The surface this antibody Fv covers is mostly helical, with loop residues alongside, and mixes exposed tyrosines and leucines with positively charged side chains. It belongs to the AraC/XylS-type helix-turn-helix domain of the MmsAB operon regulatory protein from Pseudomonas aeruginosa. Every structure and binding outcome here is computed, not measured.

Target: DGLHAYMREHLHARLELERLAAFCNLSKFHFVSRYKAITGRTPIQHFLHLKIEYACQLLDSSDQSVARVGQAVGYDDSYYFSRLFSKVMGLSPSAYRQR

Starting design: VH: EVQLVESGGGLVQPGGSLRLSCAASGFTFSDYYMNWVRQAPGKGLEWVGEIESESDGGTTHYAESVKGRFTISRDDSKNSLYLQMNSLKTEDTAVYYCARDAIDAGRYGRITGGLDPWGQGTTVTVSS VL: DIVMTQTPLSLSVTPGQPASISCKSSQSLEEAGIVTFLNWVLQKPGQSPQRLIYEASKRSSGVPDRFSGSGSGTDFTLKISRVEAEDVGVYYCMQDRSPPTFGQGTKLEIK

Modelled complex:
Amino acid sequence: DGLHAYMREHLHARLELERLAAFCNLSKFHFVSRYKAITGRTPIQHFLHLKIEYACQLLDSSDQSVARVGQAVGYDDSYYFSRLFSKVMGLSPSAYRQR
Amino acid sequence: EVQLVESGGGLVQPGGSLRLSCAASGFTFSDYYMNWVRQAPGKGLEWVGEIESESDGGTTHYAESVKGRFTISRDDSKNSLYLQMNSLKTEDTAVYYCARDAIDAGRYGRITGGLDPWGQGTTVTVSS
Amino acid sequence: DIVMTQTPLSLSVTPGQPASISCKSSQSLEEAGIVTFLNWVLQKPGQSPQRLIYEASKRSSGVPDRFSGSGSGTDFTLKISRVEAEDVGVYYCMQDRSPPTFGQGTKLEIK
């Protein structure tokens, strides 16, 4: 719970595996293994999912540009953010908003 | 069926200008990012630039080799993509393709990857 | 720019035999181990390019299952299990993680 709260507070930043492992007082290897065993995802995979979930919330709740939504979740490059969002969600940010 | 048809190619002297067009049909053009890709004679493929859907801001991006000389635009009411080429150089000689980006900005589109489909191409020759 | 390097640049194959093309990128084309920005494109003689494979391993609609893609990180492979005459052309890998770049192309011929 505290780990995921930490992740949600830092969606604008890159996720550093060493910092997460330290947060949980585990080596990097043991942290990844335990996290995956509990959640079915690596920490990096889950963090990406959280970023995309928050981007979806912003697309639903505001008229911010796709570029600004991407920046809010740590992507200054709107080209990259749009492609990443689309590959994860199966539809573009604009299509998601218009649904 | 989805189609992209380029036009406007021709022979032009160095320093000249040309405007290429790409007519789209068979899909909701306004929902898609669109790209220009070129192929010099006997050479491989080189990305020229893209334009995003209007709903995503309509932002353009260019290869360094054409930045400042080429301008991409779109007219969604005419299902058309354009490439304005200025200050042409002999190294701009190529077949120019328009290609639909797999990113679908529309409500019912499917997101895949890469560029699909491609047009038939239009030839630009820059020589004295 | 992400540099894409293909090997071999030319390949001559007896009909019915397998073919394999390698593509290496100068940077990882994966995000979080679940999104891959690698695509394969075929340009048959006298024709426009056509997409074959997207996301490293997913076949475009209408592409026969003798074509398969694999790989991760920076190393990717396109395989044709049994080459047919209609498979001749130039194969390009292409990344779409950043503004697109293409490999040099691999010309496939029938001998």

Residues are numbered sequentially along each chain. The starting antibody is the first working design.

## Trial 1: Two prolines

Light-chain P99 and P100 sit in CDR-L3, with no assignable contacts because the starting antibody has no reliable placement. With P99F/P100Y, would it hold the target more firmly?

Prediction: Yes, far more firmly. F99 rests against target Y79, while Y100 grazes target R83. The aromatic rings plausibly offer packing surface that proline lacks. Both edits enter the working design.

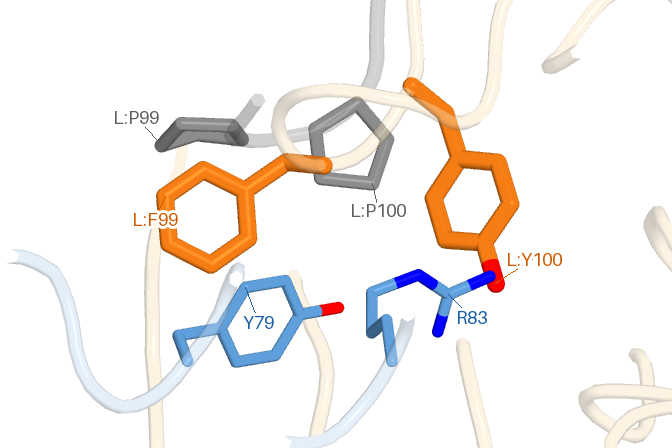
Light-chain P99F/P100Y beside target Y79 and R83, with old side chains gray, new ones orange and target residues blue. Dashes in these pictures mark polar contacts in a single prediction; the text goes by what most predictions agree on, which may be fewer bonds.

## Trial 2: Nonpolar swaps

Light-chain A32 in CDR-L1 lies against target I44 and L48, and light-chain F99 against target Y79. What would you expect from A32V/F99M?

Prediction: Expect far weaker binding, with no dependable pose. Branched valine may crowd a snug site, or methionine may poorly replace ring-to-ring packing. Neither edit is kept.

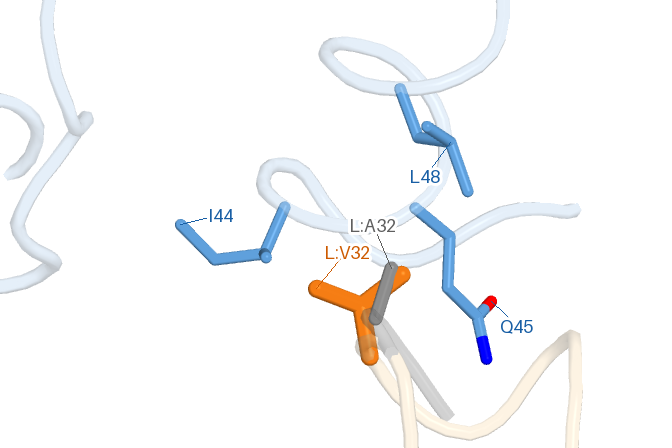
Light-chain A32V with target I44, Q45 and L48.

## Trial 3: Glutamate out, glutamate in

Heavy-chain E50 in CDR-H2 touches and hydrogen-bonds to target Y79. Light-chain V35 in CDR-L1 contacts target L84 and K87. Does heavy-chain E50L with light-chain V35E bind more tightly than the working design?

Prediction: No, far less tightly, and placement becomes uncertain. Leucine cannot supply the hydrogen bond, and glutamate puts charge beside nonpolar L84; either could be responsible. Both are dropped.

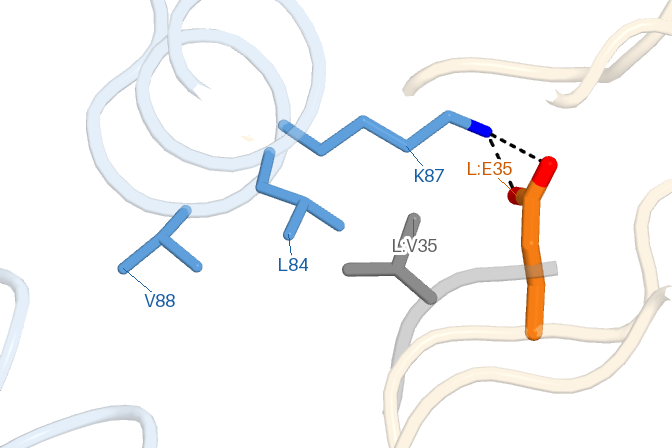
Light-chain V35E with target L84, K87 and V88.

## Trial 4: CDR-H2 and CDR-L1

Heavy-chain E50 bonds to target Y79, heavy-chain S55 brushes target S94 and Q98, and light-chain I34 meets target Q45, L48 and H49. Would heavy-chain E50L/S55Y with light-chain I34H give a firmer hold?

Prediction: No, a much looser one, without a trustworthy pose. Polar histidine may suit L48 poorly, though the heavy-chain edits could matter as much. The working design stands.

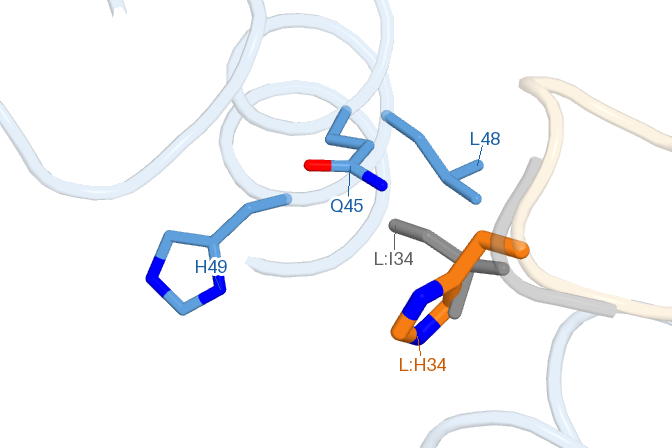
Light-chain I34H with target Q45, L48 and H49.

## Trial 5: Two glutamines

Light-chain I34 and V35 cover target L48 and L84, respectively, along with nearby residues. What would you expect from I34Q/V35Q?

Prediction: Expect much weaker binding. The antibody finds no settled position, suggesting that these target leucines need nonpolar cover from at least one of the pair. The edits are discarded.

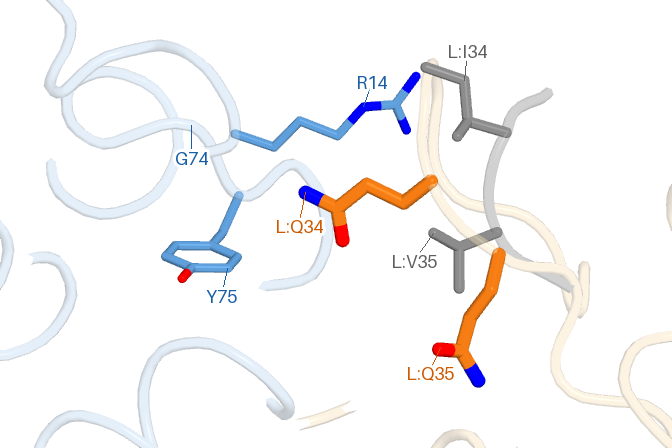
Light-chain I34Q/V35Q near target R14, G74 and Y75, with the old binder overlaid on the new pose.

## Trial 6: Two rings

Heavy-chain G106 in CDR-H3 skims target G90, L91 and A95, while light-chain I34 covers the target's L48 patch. Does heavy-chain G106Y with light-chain I34H bind more tightly?

Prediction: No, far less tightly, and no reliable pose emerges. Losing isoleucine is again a suspect, but replacing flexible glycine with tyrosine could also distort CDR-H3. Neither is retained.

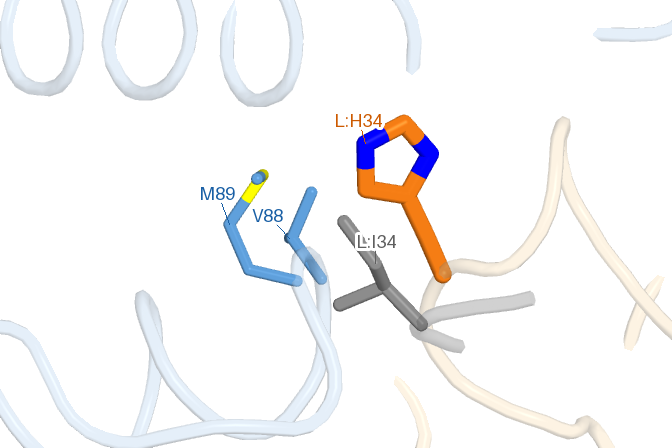
Light-chain I34H near target V88 and M89, with the old binder overlaid on the new pose.

## Trial 7: CDR-H3 shape

Heavy-chain I103 leans on target K87, and the backbone of heavy-chain A105 hydrogen-bonds to target S92. Would I103L/A105P hold the target more firmly?

Prediction: No, about as firmly as before. L103 reaches target R83, S86 and K87, while proline, which has no backbone NH, loses the S92 bond. Gain and loss may cancel. The working design is unchanged.

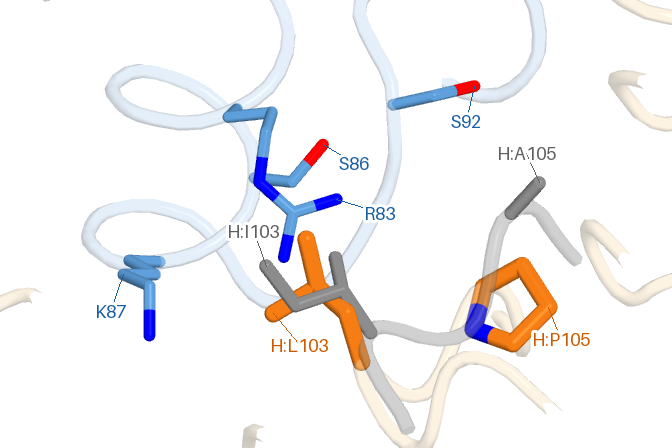
Heavy-chain I103L/A105P with target R83, S86, K87 and S92.

## Trial 8: Redistributing polarity

Heavy-chain G106 skims target G90, and heavy-chain I111 presses against it. Light-chain E31 in CDR-L1 hydrogen-bonds to target Y75 and Y80 and touches L84. What would you expect from heavy-chain G106E/I111Q with light-chain E31I?

Prediction: Expect far weaker binding and an uncertain placement. Isoleucine cannot accept bonds from the tyrosine hydroxyls, a likely cost that cannot be separated from the CDR-H3 edits. All are dropped.

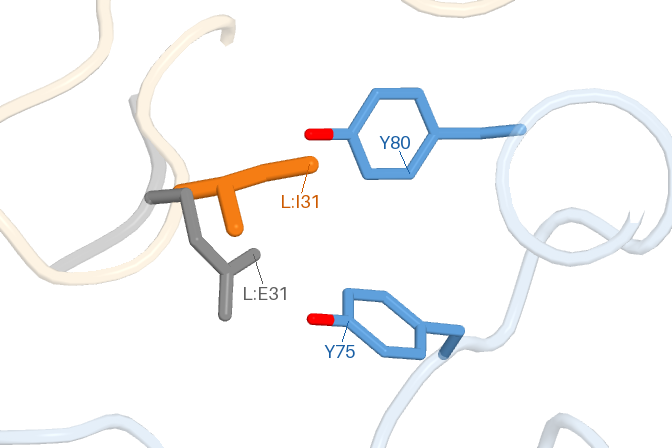
Light-chain E31I near target Y75 and Y80, with the old binder overlaid on the new pose.

## Trial 9: Two tyrosines

Heavy-chain G109 in CDR-H3 has no consistent target contact, whereas light-chain F99 meets target Y79. Does heavy-chain G109Y with light-chain F99Y bind more tightly?

Prediction: No, less tightly. Y99 still meets Y79 and adds a backbone hydrogen bond, and Y109 grazes target G90. However, heavy-chain E50 and D56 lose their bonds to target Y79 and S92, perhaps because added bulk shifts the fit. Neither edit stays.

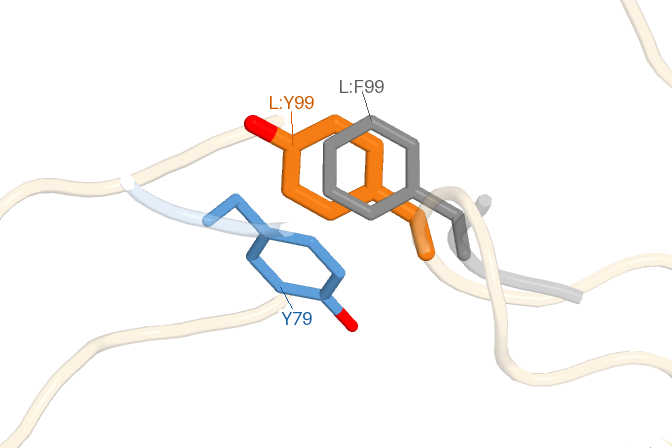
Light-chain F99Y with target Y79.

## Trial 10: Two charges and an amide

Heavy-chain S55 brushes target S94 and Q98, heavy-chain I103 contacts target K87, and heavy-chain G109 has no regular partner. Would S55K/I103N/G109R give a firmer hold?

Prediction: Yes, a firmer one. K55 hydrogen-bonds to target Q98, and N103 bonds to K87 while touching target R83; R109 makes no lasting contact. Heavy-chain E50 gains a salt bridge to R83, although light-chain D96 loses its bridges to R83 and K87. This rearranged polar network may explain the gain. All three edits carry forward.

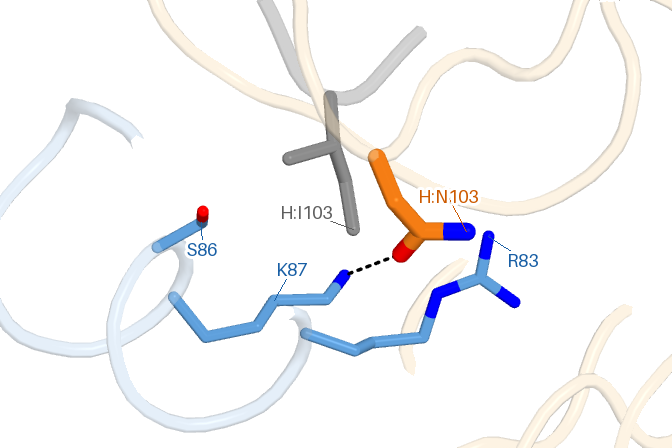
Heavy-chain I103N with target R83, S86 and K87.

## Trial 11: Light-chain charge and size

Light-chain E31 bonds to target Y75 and Y80, light-chain A32 meets target I44 and L48, and light-chain E55 in CDR-L2 forms a salt bridge with target K87. What would you expect from E31S/A32L/E55R?

Prediction: Expect much weaker binding, with no convincing pose. Serine may be too short, leucine too large, or arginine repelled by K87. None is kept.

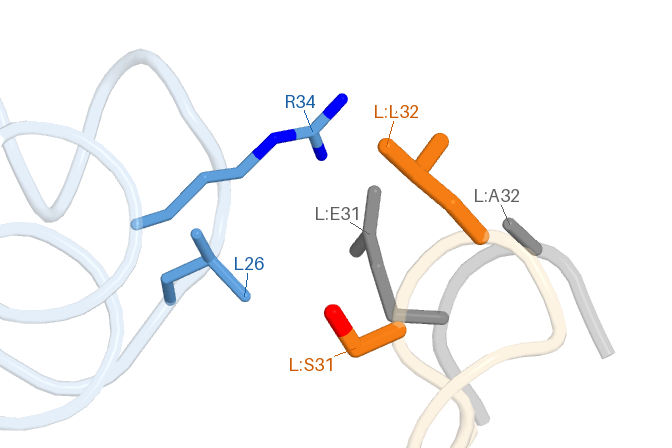
Light-chain E31S/A32L near target L26 and R34, with the old binder overlaid on the new pose.

## Trial 12: Smaller side chains

Heavy-chain K55 hydrogen-bonds to target Q98, while heavy-chain D104 in CDR-H3 has no stable target partner. Does K55A/D104G bind more tightly?

Prediction: Yes, slightly more tightly. A55 only brushes target S94 and Q98, and G104 grazes target S86. These contacts do not explain the gain, but the Q98 bond appears dispensable. Both edits join the working design.

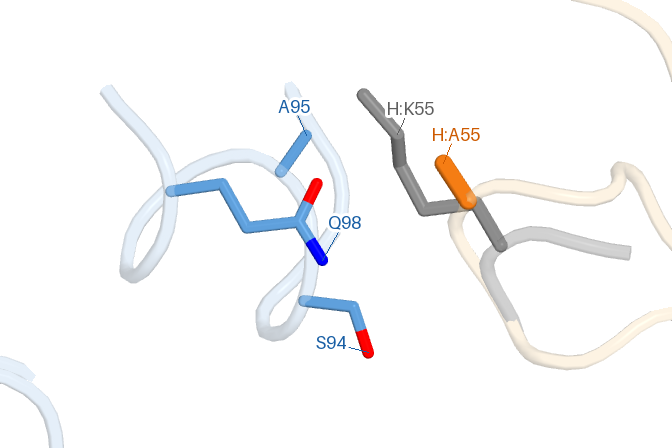
Heavy-chain K55A with target S94, A95 and Q98.

## Trial 13: Branched residues

Heavy-chain I111 covers target S86 and G90, and light-chain V35 covers target L84 and K87. Would heavy-chain I111P with light-chain V35T hold on more firmly?

Prediction: No, less firmly. P111 retains only G90, and T35 only K87. Reduced packing at either site could explain this, as could light-chain E31 losing its bond to target Y75. Both edits are set aside.

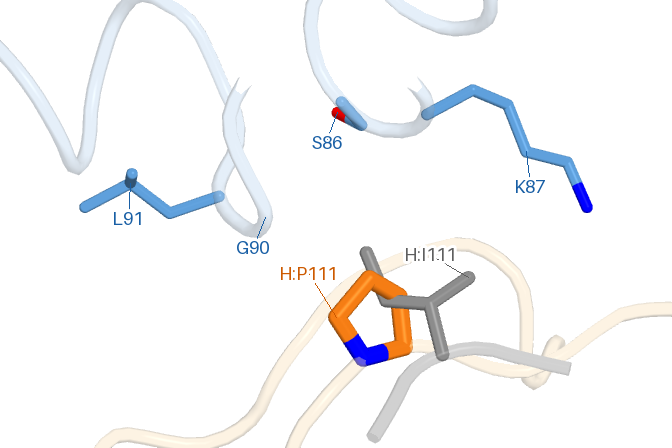
Heavy-chain I111P with target S86, K87, G90 and L91.

## Trial 14: Two reversions

Heavy-chain A55 lightly touches target S94 and Q98, and light-chain F99 rests on target Y79. What would you expect from heavy-chain A55S with light-chain F99P?

Prediction: Expect far weaker binding. S55 gains a backbone hydrogen bond with S94, but P99 loses steady contact, and two heavy-chain bonds to target K87 disappear. Given trial 1, the missing ring is the likelier cause, though it is not tested alone. The working design stands.

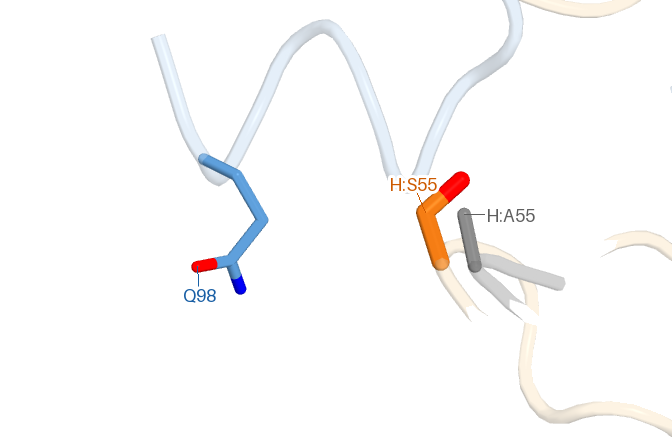
Heavy-chain A55S with target Q98.

## Trial 15: CDR-L1 and CDR-L3

Light-chain E31 bonds to target Y75 and Y80, light-chain A32 meets target I44 and L48, and light-chain D96 has a backbone hydrogen bond with target R83. Does E31V/A32Q/D96W bind more tightly?

Prediction: No, far less tightly, with no dependable placement. Removing two carboxylates while adding bulk may upset both polar pairing and fit. The edits are dropped.

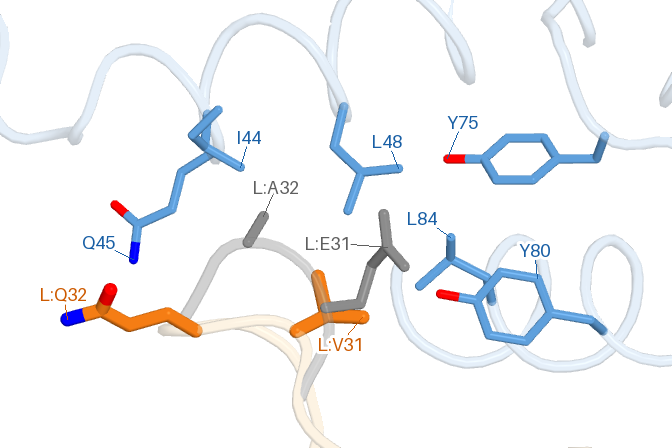
Light-chain E31V/A32Q with target I44, Q45, L48, Y75, Y80 and L84.

## Trial 16: Tryptophan and a longer acid

Heavy-chain R107 in CDR-H3 has no persistent target contact, while light-chain D96 has its backbone bond with target R83. Would heavy-chain R107W with light-chain D96E hold more firmly?

Prediction: No, about as firmly. W107 lies against target L91, and the longer E96 forms salt bridges with target R83 and K87. Contacts lost by heavy-chain N103, I111 and T112 may offset these gains. Neither edit is adopted.

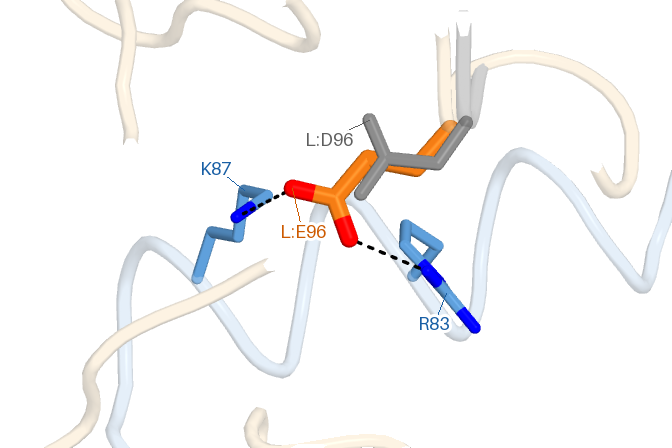
Light-chain D96E with target R83 and K87.

## Trial 17: Two phenylalanines

Heavy-chain D56 in CDR-H2 hydrogen-bonds to target S92, and heavy-chain N103 to target K87. What would you expect from D56F/N103F?

Prediction: Expect weaker binding. F56 spreads over target S94, A95 and Q98, and F103 over target R83 and K87, but both hydrogen bonds vanish. On these largely polar patches, packing seems a poor substitute. Both edits are discarded.

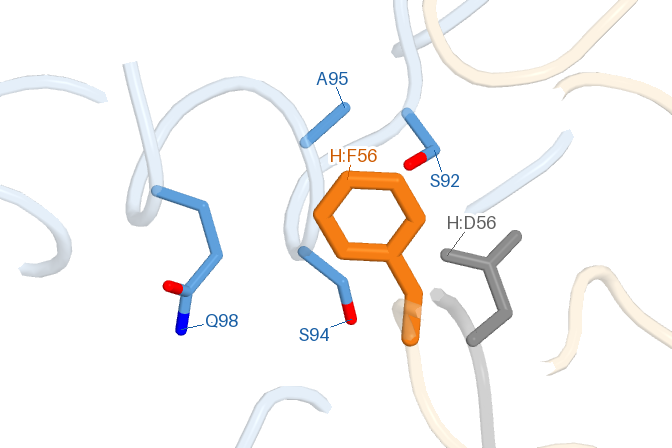
Heavy-chain D56F with target S92, S94, A95 and Q98.

## Trial 18: Both CDR3 loops

Heavy-chain N103 contacts target R83 and K87, light-chain R97 lies against target Y80, and light-chain Y100 now hydrogen-bonds to R83. Does heavy-chain N103G with light-chain R97M/Y100V bind more tightly?

Prediction: No, less tightly. M97 preserves the Y80 contact, but G103 hardly reaches R83 and K87, and V100 merely grazes target Y79. Heavy-chain E50 also loses its bonds, so a thinner polar network is a likely cause. Nothing carries forward.

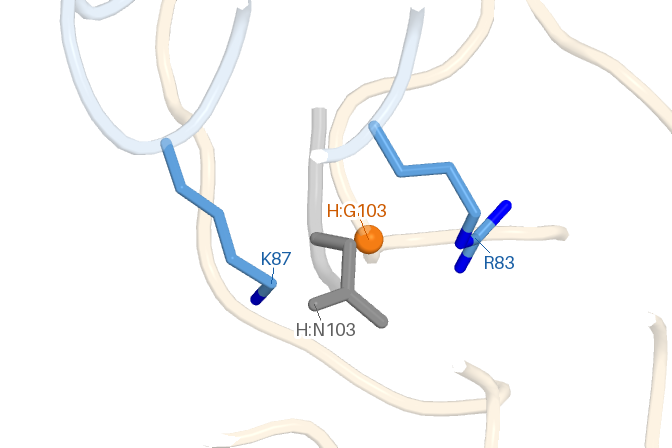
Heavy-chain N103G with target R83 and K87.

## Trial 19: Relocating an acid

Heavy-chain E50 bonds to target Y79 and R83, while heavy-chain N103 touches R83 and bonds to target K87. Would E50F/N103E give a firmer hold?

Prediction: No, a looser one. E103 forms salt bridges with R83 and K87, but F50 keeps only the packing against Y79, and light-chain E55 loses its K87 bridge. Where the acids sit may matter more than their total charge. Neither edit is kept.

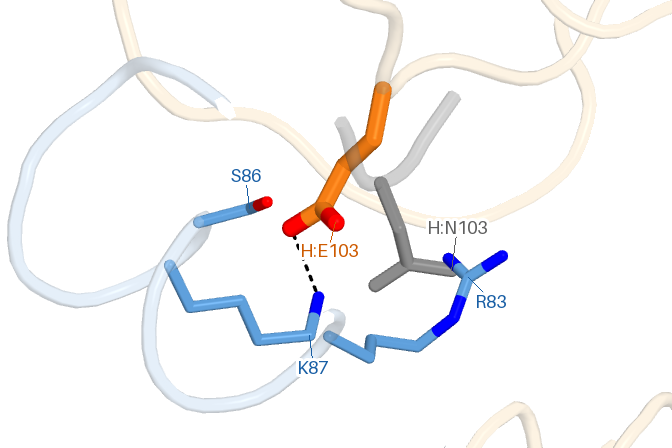
Heavy-chain N103E with target R83, S86 and K87.

## What this target wants

The best design overall comes from trial 12 and carries heavy-chain S55A/I103N/D104G/G109R and light-chain P99F/P100Y. It is predicted to bind far better than the start, with moderate confidence in its interface.

Final design: VH: EVQLVESGGGLVQPGGSLRLSCAASGFTFSDYYMNWVRQAPGKGLEWVGEIESEADGGTTHYAESVKGRFTISRDDSKNSLYLQMNSLKTEDTAVYYCARDANGAGRYRRITGGLDPWGQGTTVTVSS VL: DIVMTQTPLSLSVTPGQPASISCKSSQSLEEAGIVTFLNWVLQKPGQSPQRLIYEASKRSSGVPDRFSGSGSGTDFTLKISRVEAEDVGVYYCMQDRSFYTFGQGTKLEIK

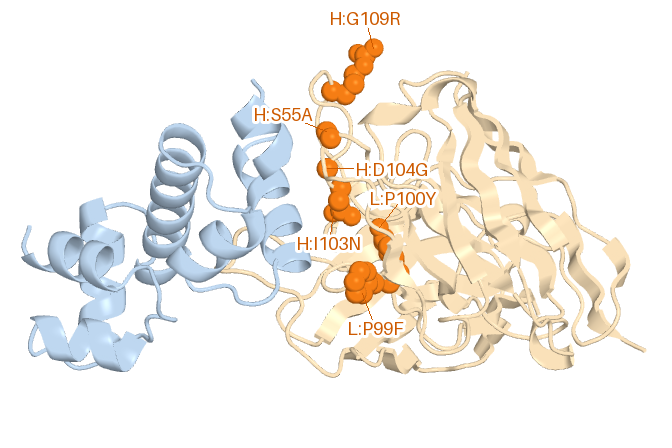
The final complex, with the target pale blue, the binder pale orange and side chains that differ from the start as orange spheres.

Because edits always come in groups, preferences at single positions are inferences. The predictions favor phenylalanine at light-chain 99 against target Y79, with light-chain Y100 bonding to target R83. In light-chain CDR-L1, they favor E31 for the hydroxyls of target Y75 and Y80, and small A32 with nonpolar I34 and V35 over target I44, L48 and L84.

Around target R83 and K87, they favor well-placed polar partners: acidic heavy-chain E50 and D101, acidic light-chain E55, and the amide of heavy-chain N103. Nearby, heavy-chain D56 bonds to target S92, and heavy-chain I111 covers target S86 and G90.

The predictions argue against polar residues over the target's L48 and L84, extra bulk at light-chain 32, and trading the central hydrogen bonds for hydrophobic packing. Even new salt bridges bring no predicted gain here when established contacts are lost alongside them.